# Fitting a minibinder to a DUF4123 domain

Greasy side chains, charged groups and exposed backbone lay close together at this site on a DUF4123 domain-containing protein from Stenotrophomonas. A binder had to cover the nonpolar surface without stranding polar groups that water would otherwise satisfy.

Target sequence: MEYAIVDAAASPQIANVLGGYATSGIAWPLFEHQPEASSADVGPWLIQLNGDGWVRRWLLNLEARPGRVCWVTSDEPVGAVIEHLQARLEVRLSDGGLALFRFWDGRALYRVWTVMTREQKRAFMAPFLRWSVWLQGQQWQLDRDVVEKS

Starting minibinder, 66 residues: SKAEKLRKLLREAAADDDDDGDGKVAVLIEPSDGDRDYRGPLWVDPNDDDDIARLLKLLENFEWVR

Predicted starting complex, target first:
């Protein structure tokens, strides 16, 4: 199944469109049931691509800004995908401090990825076959098979 | 090295920023929930070797906590 991750904080129009897709049962706010729930509607969202192409066309327009859209594929049930992503919203750093891991910002994910251990990369990618982000005029792509072989 | 790769990526990110050109990059953000012990945004100067070393040390053994 193909999904995208989009940050609704980028504009009220994005939040409104995602709210409509939630009513249709194909979009889910990732901050729901999290400490950040009061901001769920304007945070990161998971959205399922469907066959009619409207969601994809809308997302391609948003992708004019680098790192705004993450494209992900998974054979797992959507509930498992959501739980996996929610479990990775927060990290404890080596000094004991807590930080929000902004994996839904493709630029932030790209930066943190370069310093992840093999085990951290595997844990992050476990339910995903592929994770793709448009950055700096090209597509940056993560494949689970490549991570597992490295 | 990891330090060299990270420095290069952060310099590229700083060049994309239309800020006043202080050259710093936010790696993580502070959540709005003040009850948690969050450290706030982690600002890194990609040209400061101490910042790069500090960032690598902080991320070396991070743990998912949700």
């Amino acid at each position: 199944m193909e999904y995208a991750i989009v940050d609704a904080a980028a504009s009220p129009q994005i939040a409104n469109v995602l709210g409509g897709y939630a009513t249709s049962g194909i979009a889910w706010p990732l901050f729901e049931h999290q400490p950040e729930a009061s901001s769920a509607d304007v945070g990161p969202w998971l959205i399922q691509l469907n066959g009619d192409g409207w969601v994809r066309r809308w997302l391609l327009n948003l992708e004019a800004r680098p790192g705004r859209v993450c494209w992900v594929t998974s054979d797992e049930p959507v509930g498992a995908v959501i739980e996996h992503l929610q479990a990775r919203l927060e990290v404890r750093l080596s000094d004991g401090g807590l930080a929000l891991f902004r994996f839904w910002d493709g630029r932030a994910l790209y930066r943190v990825w370069t310093v992840m251990t093999r085990e951290q990369k595997r844990a992050f990618m476990a339910p995903f076959l592929r994770w793709s982000v448009w950055l700096q005029g090209q597509q940056w792509q993560l494949d689970r098979d490549v991570v597992e072989k490295s | 090295s990891k330090a060299e790769k990270l420095r290069k990526l952060l310099r590229e990110a700083a060049a994309d920023d239309d800020d006043d050109g202080d050259g710093k990059v936010a790696v993580l953000i502070e959540p709005s929930d003040g009850d948690r012990d969050y450290r706030g945004p982690l600002w890194v100067d990609p040209n400061d070797d101490d910042d790069i070393a500090r960032l690598l040390k902080l991320l070396e053994n991070f743990e998912w906590v949700r």

All structures and outcomes here were computed, and none was checked by experiment. Each variant was built on the running best and compared with it.

## Around target V115, L98 and Q136

L59M left predicted binding where it was. In the binder's second helix, methionine rested on target V115 as leucine had, one flexible nonpolar side chain standing in for another. The change was not kept.

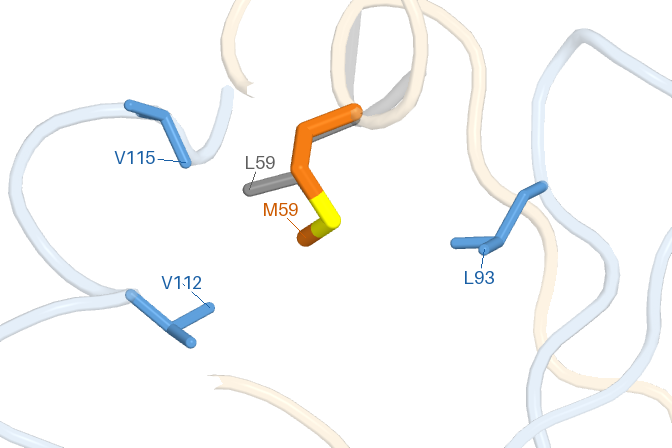
L59M beside target L93, V112 and V115, with the old side chain gray, the new one orange and target residues blue. Dashes in these pictures mark polar contacts in a single prediction; the description keeps to bonds found in a majority of the models.

For modelled binding, D37Q was neutral and was set aside. The binder's loop aspartate had only grazed target L98, and glutamine found no lasting partner, so the charge there seemed to matter little.

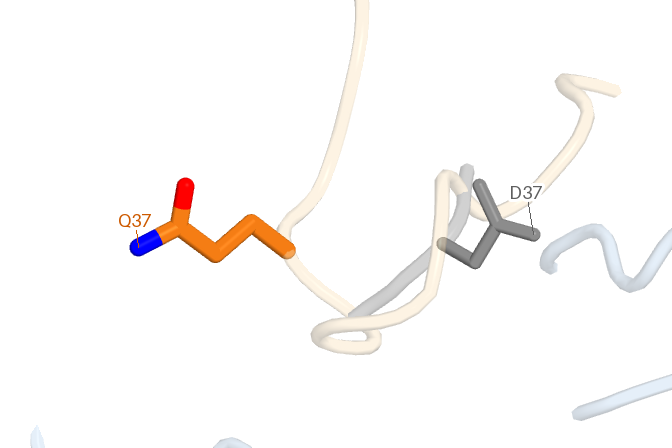
D37Q, with the old binder overlaid on the new pose and no target residue near enough to draw.

E12L was predicted to put the binder on par with the running best. In the first helix, leucine leaned on target Q136, which glutamate had scarcely reached. A polar glutamine probably offered leucine little reward, and the starting design stayed.

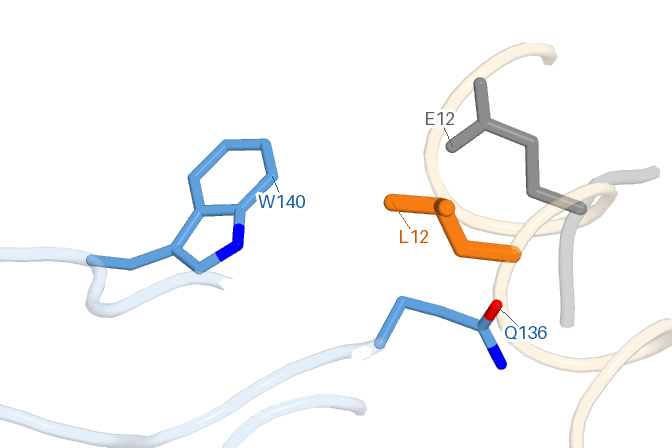
E12L with target Q136 and W140.

## The target's D7 and R102 pair

The computed consequence of A14S was a large gain, and it became the running best. Alanine in the binder's first helix had made no steady contact. Serine hydrogen-bonded to target D7 and R102 and sat against target A9. A small hydroxyl can both donate and accept hydrogen bonds, which plausibly suited this acid and base pair.

The binder also settled differently: its R7 gained a salt bridge to target D41, while its R39 lost one to target D95. The benefit may therefore have extended beyond the serine.

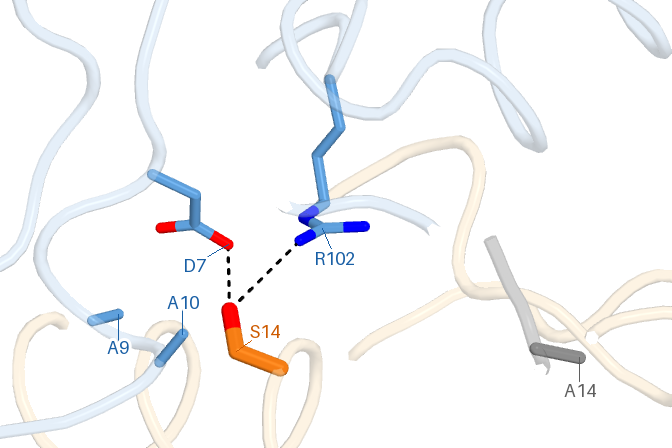
A14S with target D7, A9, A10 and R102, the old binder overlaid on the new pose.

## The second helix and nearby loops

With L59M/F62W, predicted affinity fell far below the running best, and the pair was rejected. Methionine kept leucine's contacts with target V112 and V115. Tryptophan, just past the helix, kept target V91, M116 and Q120 and added L93 and F101, while the backbone hydrogen bond to Q120 passed from binder position 62 to 59.

Farther away, binder R7 lost target S38 and S39. The bulky ring may have displaced the binder, but L59M had been tested alone only before A14S, so the blame remained uncertain.

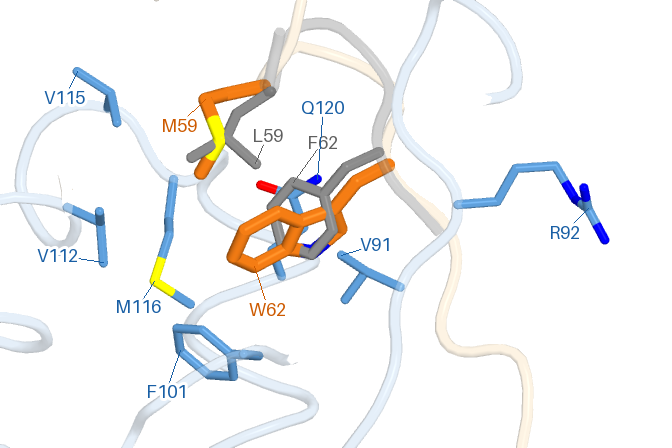
L59M/F62W among target V91, F101, V115, M116 and Q120.

With K57E installed, the binder was expected to be far inferior, so lysine stayed. Both residues hydrogen-bonded to target S94 through their backbone, leaving no local explanation. Reversing the charge may have disturbed the acid-rich binder or its placement, since its L6 and R7 lost contacts with target E36, S38 and S39.

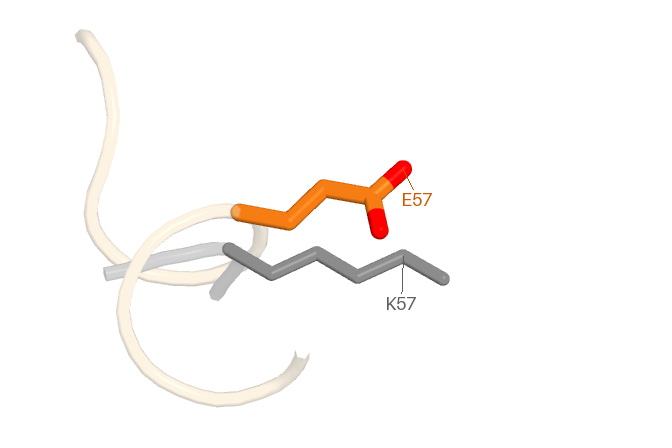
K57E, with no target residue near enough to draw.

Predicted binding held steady with Y38K, which was not adopted. Neither tyrosine nor lysine at this binder loop position touched the target consistently in this pose.

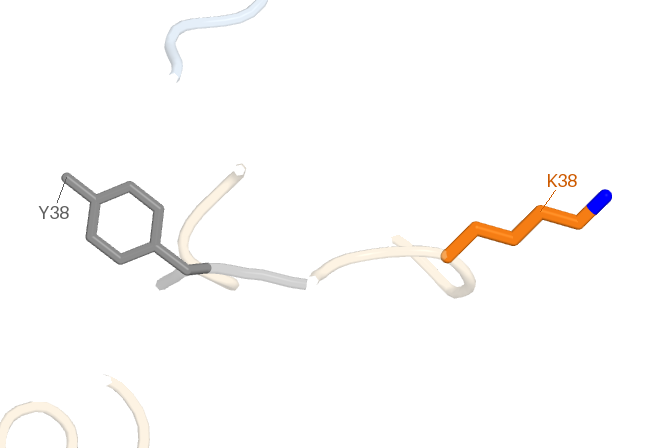
Y38K, with the old binder overlaid on the new pose and no target residue within drawing range.

L56F was also neutral for computed binding and was dropped. Phenylalanine in the second helix met target V115 just as leucine had, so the added bulk found no new partner.

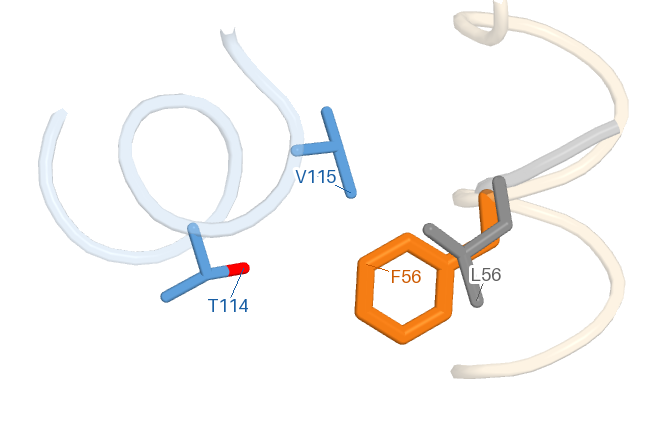
L56F beside target T114 and V115.

## The target helix around R111

P46E/L56A made the binder plainly superior in the prediction and became the running best. The loop proline had rested on target R111; glutamate formed a salt bridge with that arginine and also reached target Y110. Alanine still touched target V115, and neighbouring binder L55 gained target R111 and V112.

Charge pairing and a closer helix fit were both plausible causes, but neither change was tested alone.

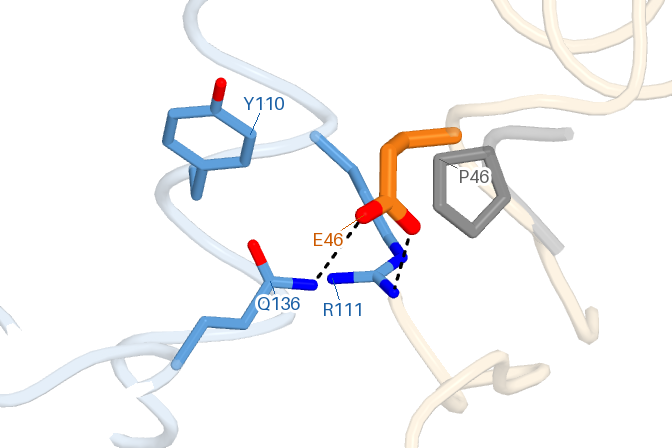
P46E with target Y110, R111 and Q136.

D16N made no difference to predicted binding and was not kept. The binder's loop aspartate had brushed target R65 and P66, whereas asparagine hydrogen-bonded to target R107. Meanwhile, binder S14 exchanged its bond to target R102 for one to the backbone of A10, so polar contacts were partly reshuffled.

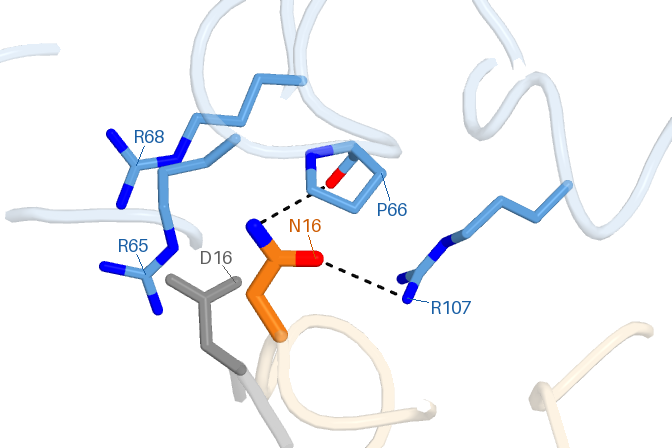
D16N with target R65, P66, R68 and R107.

## The target strand from E90 to F101

Modelled affinity improved plainly with E30G, which was carried forward. Glutamate and glycine in the binder's first strand both lay only at the fringe of target L98 and A99, so direct contacts did not explain the gain. Removing a charge near nonpolar surface, or freeing the backbone, may have helped. Binder Y38 also gained a hydrogen bond to target E90.

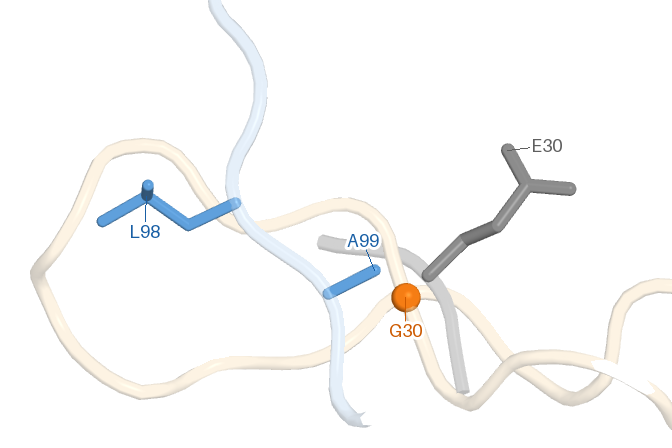
E30G beside target L98 and A99.

Carrying R36Y, the binder was predicted to be equivalent, and arginine stayed. Either loop residue lay against target P35, suggesting that this contact needed some surface but no particular charge.

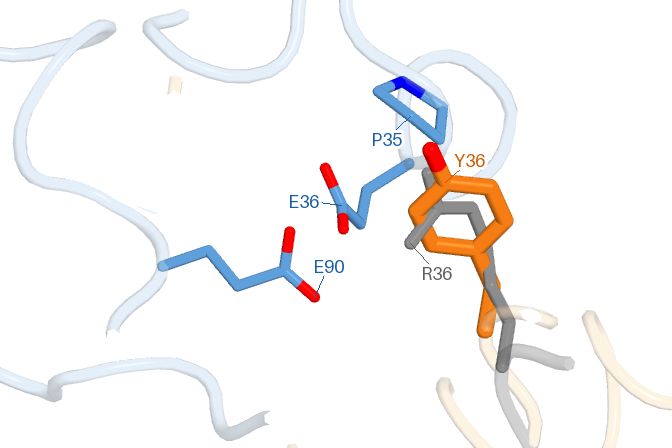
R36Y with target P35, E36 and E90.

Predicted binding stayed put with E60I/F62L, and the pair was set aside. At the end of the second helix, isoleucine lost the backbone hydrogen bond that glutamate had made to target S94. Leucine kept target V91 but gave up phenylalanine's contacts with M116 and Q120. New packing by binder L58 and E63 may have compensated.

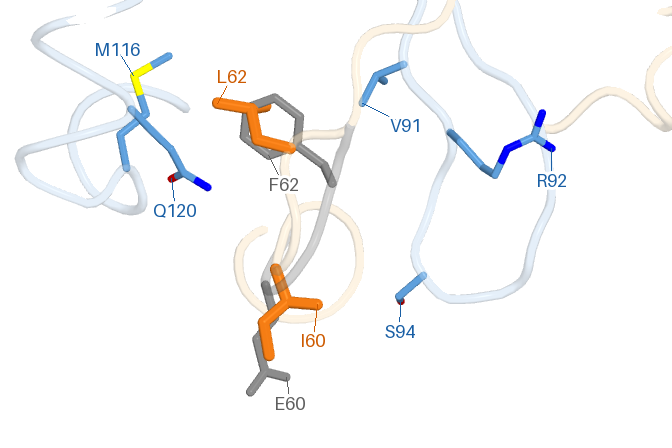
E60I/F62L with target V91, R92, S94, M116 and Q120.

I29V was plainly detrimental to modelled binding and was rejected. Valine preserved this strand position's backbone pairing with target L100 and its packing on L100 and R102. However, binder S32 lost its backbone bond to target L98, and binder Y38 its bond to target E90. Isoleucine's extra carbon may have helped seat the strand and the loop beyond it.

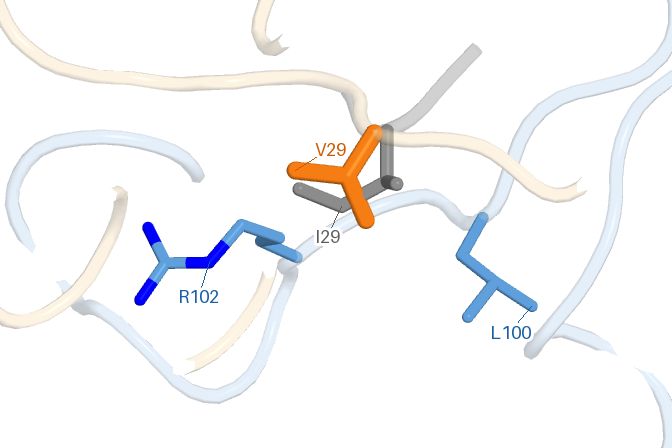
I29V against target L100 and R102.

## Loops and strand edges

Y38S/L58Y was expected to leave the binder plainly inferior and was discarded. By now binder Y38 hydrogen-bonded to target E90 and lay on A99 and L100; serine did neither. Tyrosine at binder position 58 kept the backbone bonds to target S94 and added packing on L93 and D95.

Losing Y38 was a plausible cause, although the pair did not isolate it. The earlier neutral Y38K had replaced a tyrosine that was not then engaged.

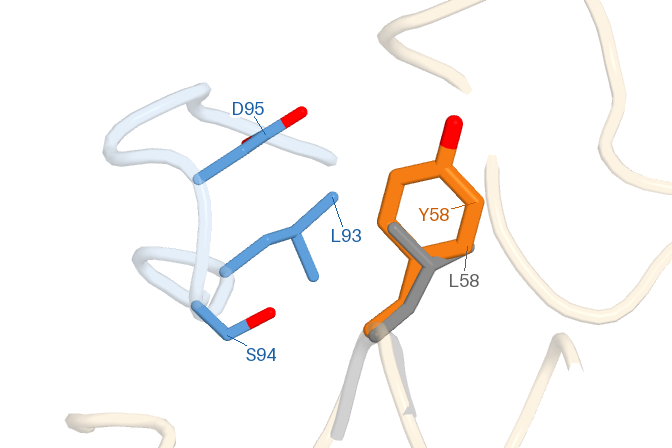
L58Y with target L93, S94 and D95.

The computed effect of V25P/E46D was negligible, and neither change was kept. Proline in the first strand retained valine's contacts with target R107 and R111 but lost A108. Aspartate gave up target Y110 and formed a salt bridge to R111, which glutamate had not maintained after E30G. These shifts may have balanced out.

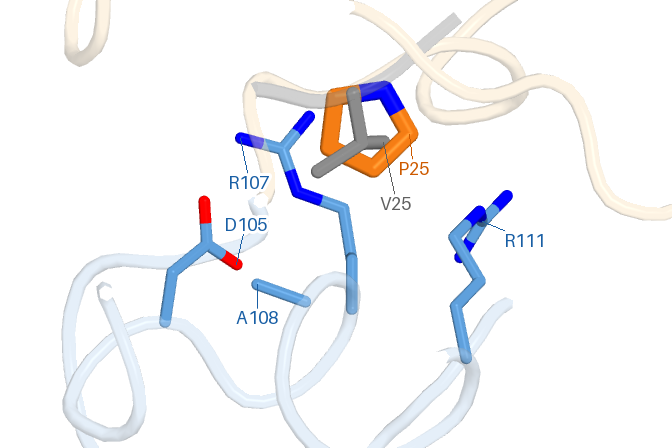
V25P with target D105, R107, A108 and R111.

With P31A, predicted affinity was plainly diminished, so proline stayed. Just past the binder's first strand, proline had rested on target G97. Alanine instead made a backbone bond to target L98, while binder S32 lost its own and binder I29 lost its packing on target L100. The rigid ring probably helped hold this loop in register.

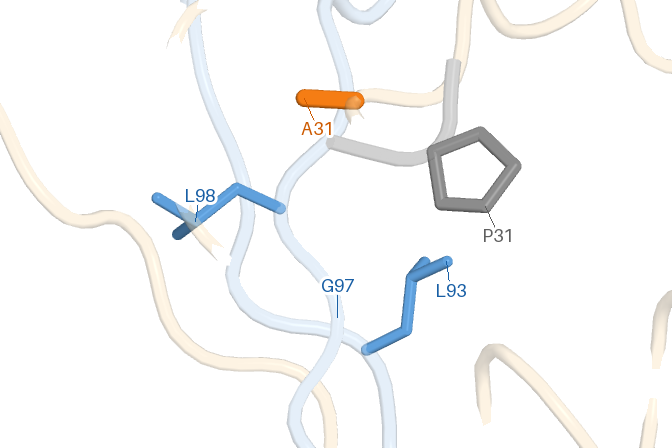
P31A with target L93, G97 and L98.

With D16N/L58F in place, the model gave an equivalent binder, and the pair was not adopted. Binder D16 had by then formed salt bridges to target R65 and R68; asparagine only touched target P66. Phenylalanine kept leucine's backbone bonds to target S94. The lost bridges apparently cost little, perhaps because water competes for surface charges.

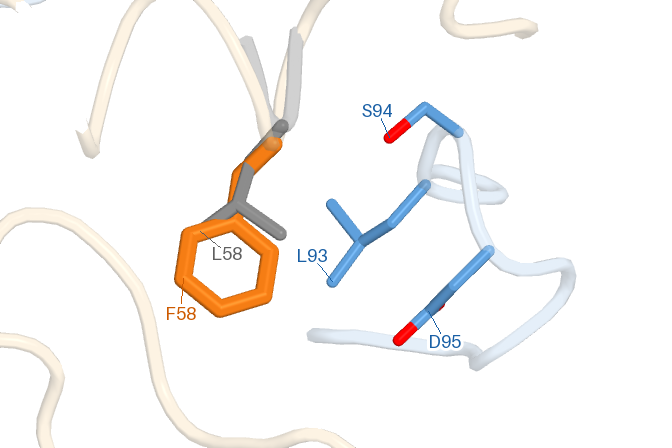
L58F with target L93, S94 and D95.

## What this target wants

The best design carried A14S/E30G/P46E/L56A and was predicted, with a confidently modelled interface, to bind far better than the start.

Final sequence: SKAEKLRKLLREASADDDDDGDGKVAVLIGPSDGDRDYRGPLWVDENDDDDIARLAKLLENFEWVR

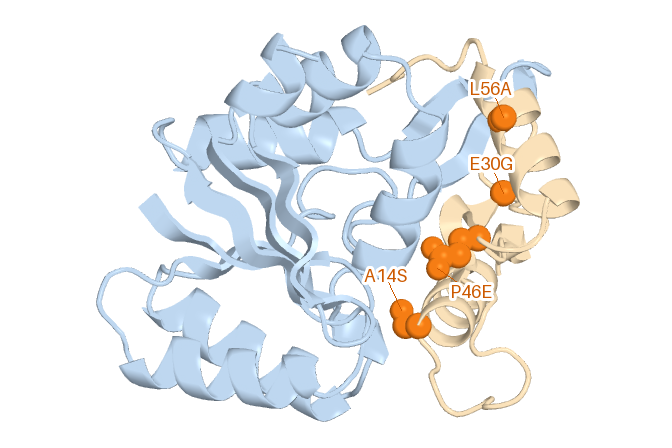
The final complex, with the target pale blue, the binder pale orange and side chains that differ from the start as orange spheres.

The predictions favored a small hydroxyl at binder position 14, between target D7 and R102. They favored backbone pairing with target L98, L100 and R102, supported by isoleucine at binder position 29, glycine at 30 and proline at 31. Binder Y38 was worth keeping once it reached target E90. An acid at binder position 46, near target R111, was favored in combination with alanine at 56.

In the final model, nonpolar binder L55, L59, F62 and W64 covered the target patch spanning V91, V112, V115, M116 and F124. The binder's tail paired with target E90 and R92 and ended in R66, which formed salt bridges to target E36 and E90. Binder L55, W64 and the tail were never varied, so their importance was inferred from contacts alone.

The predictions argued against an acid at binder position 57, shortening I29, replacing P31, and the pairs L59M/F62W and Y38S/L58Y. Extra bulk or an added peripheral contact was no guarantee of a predicted gain, and most of the plain or large losses came with the loosening of contacts elsewhere in the binder's first helix or strand pairing.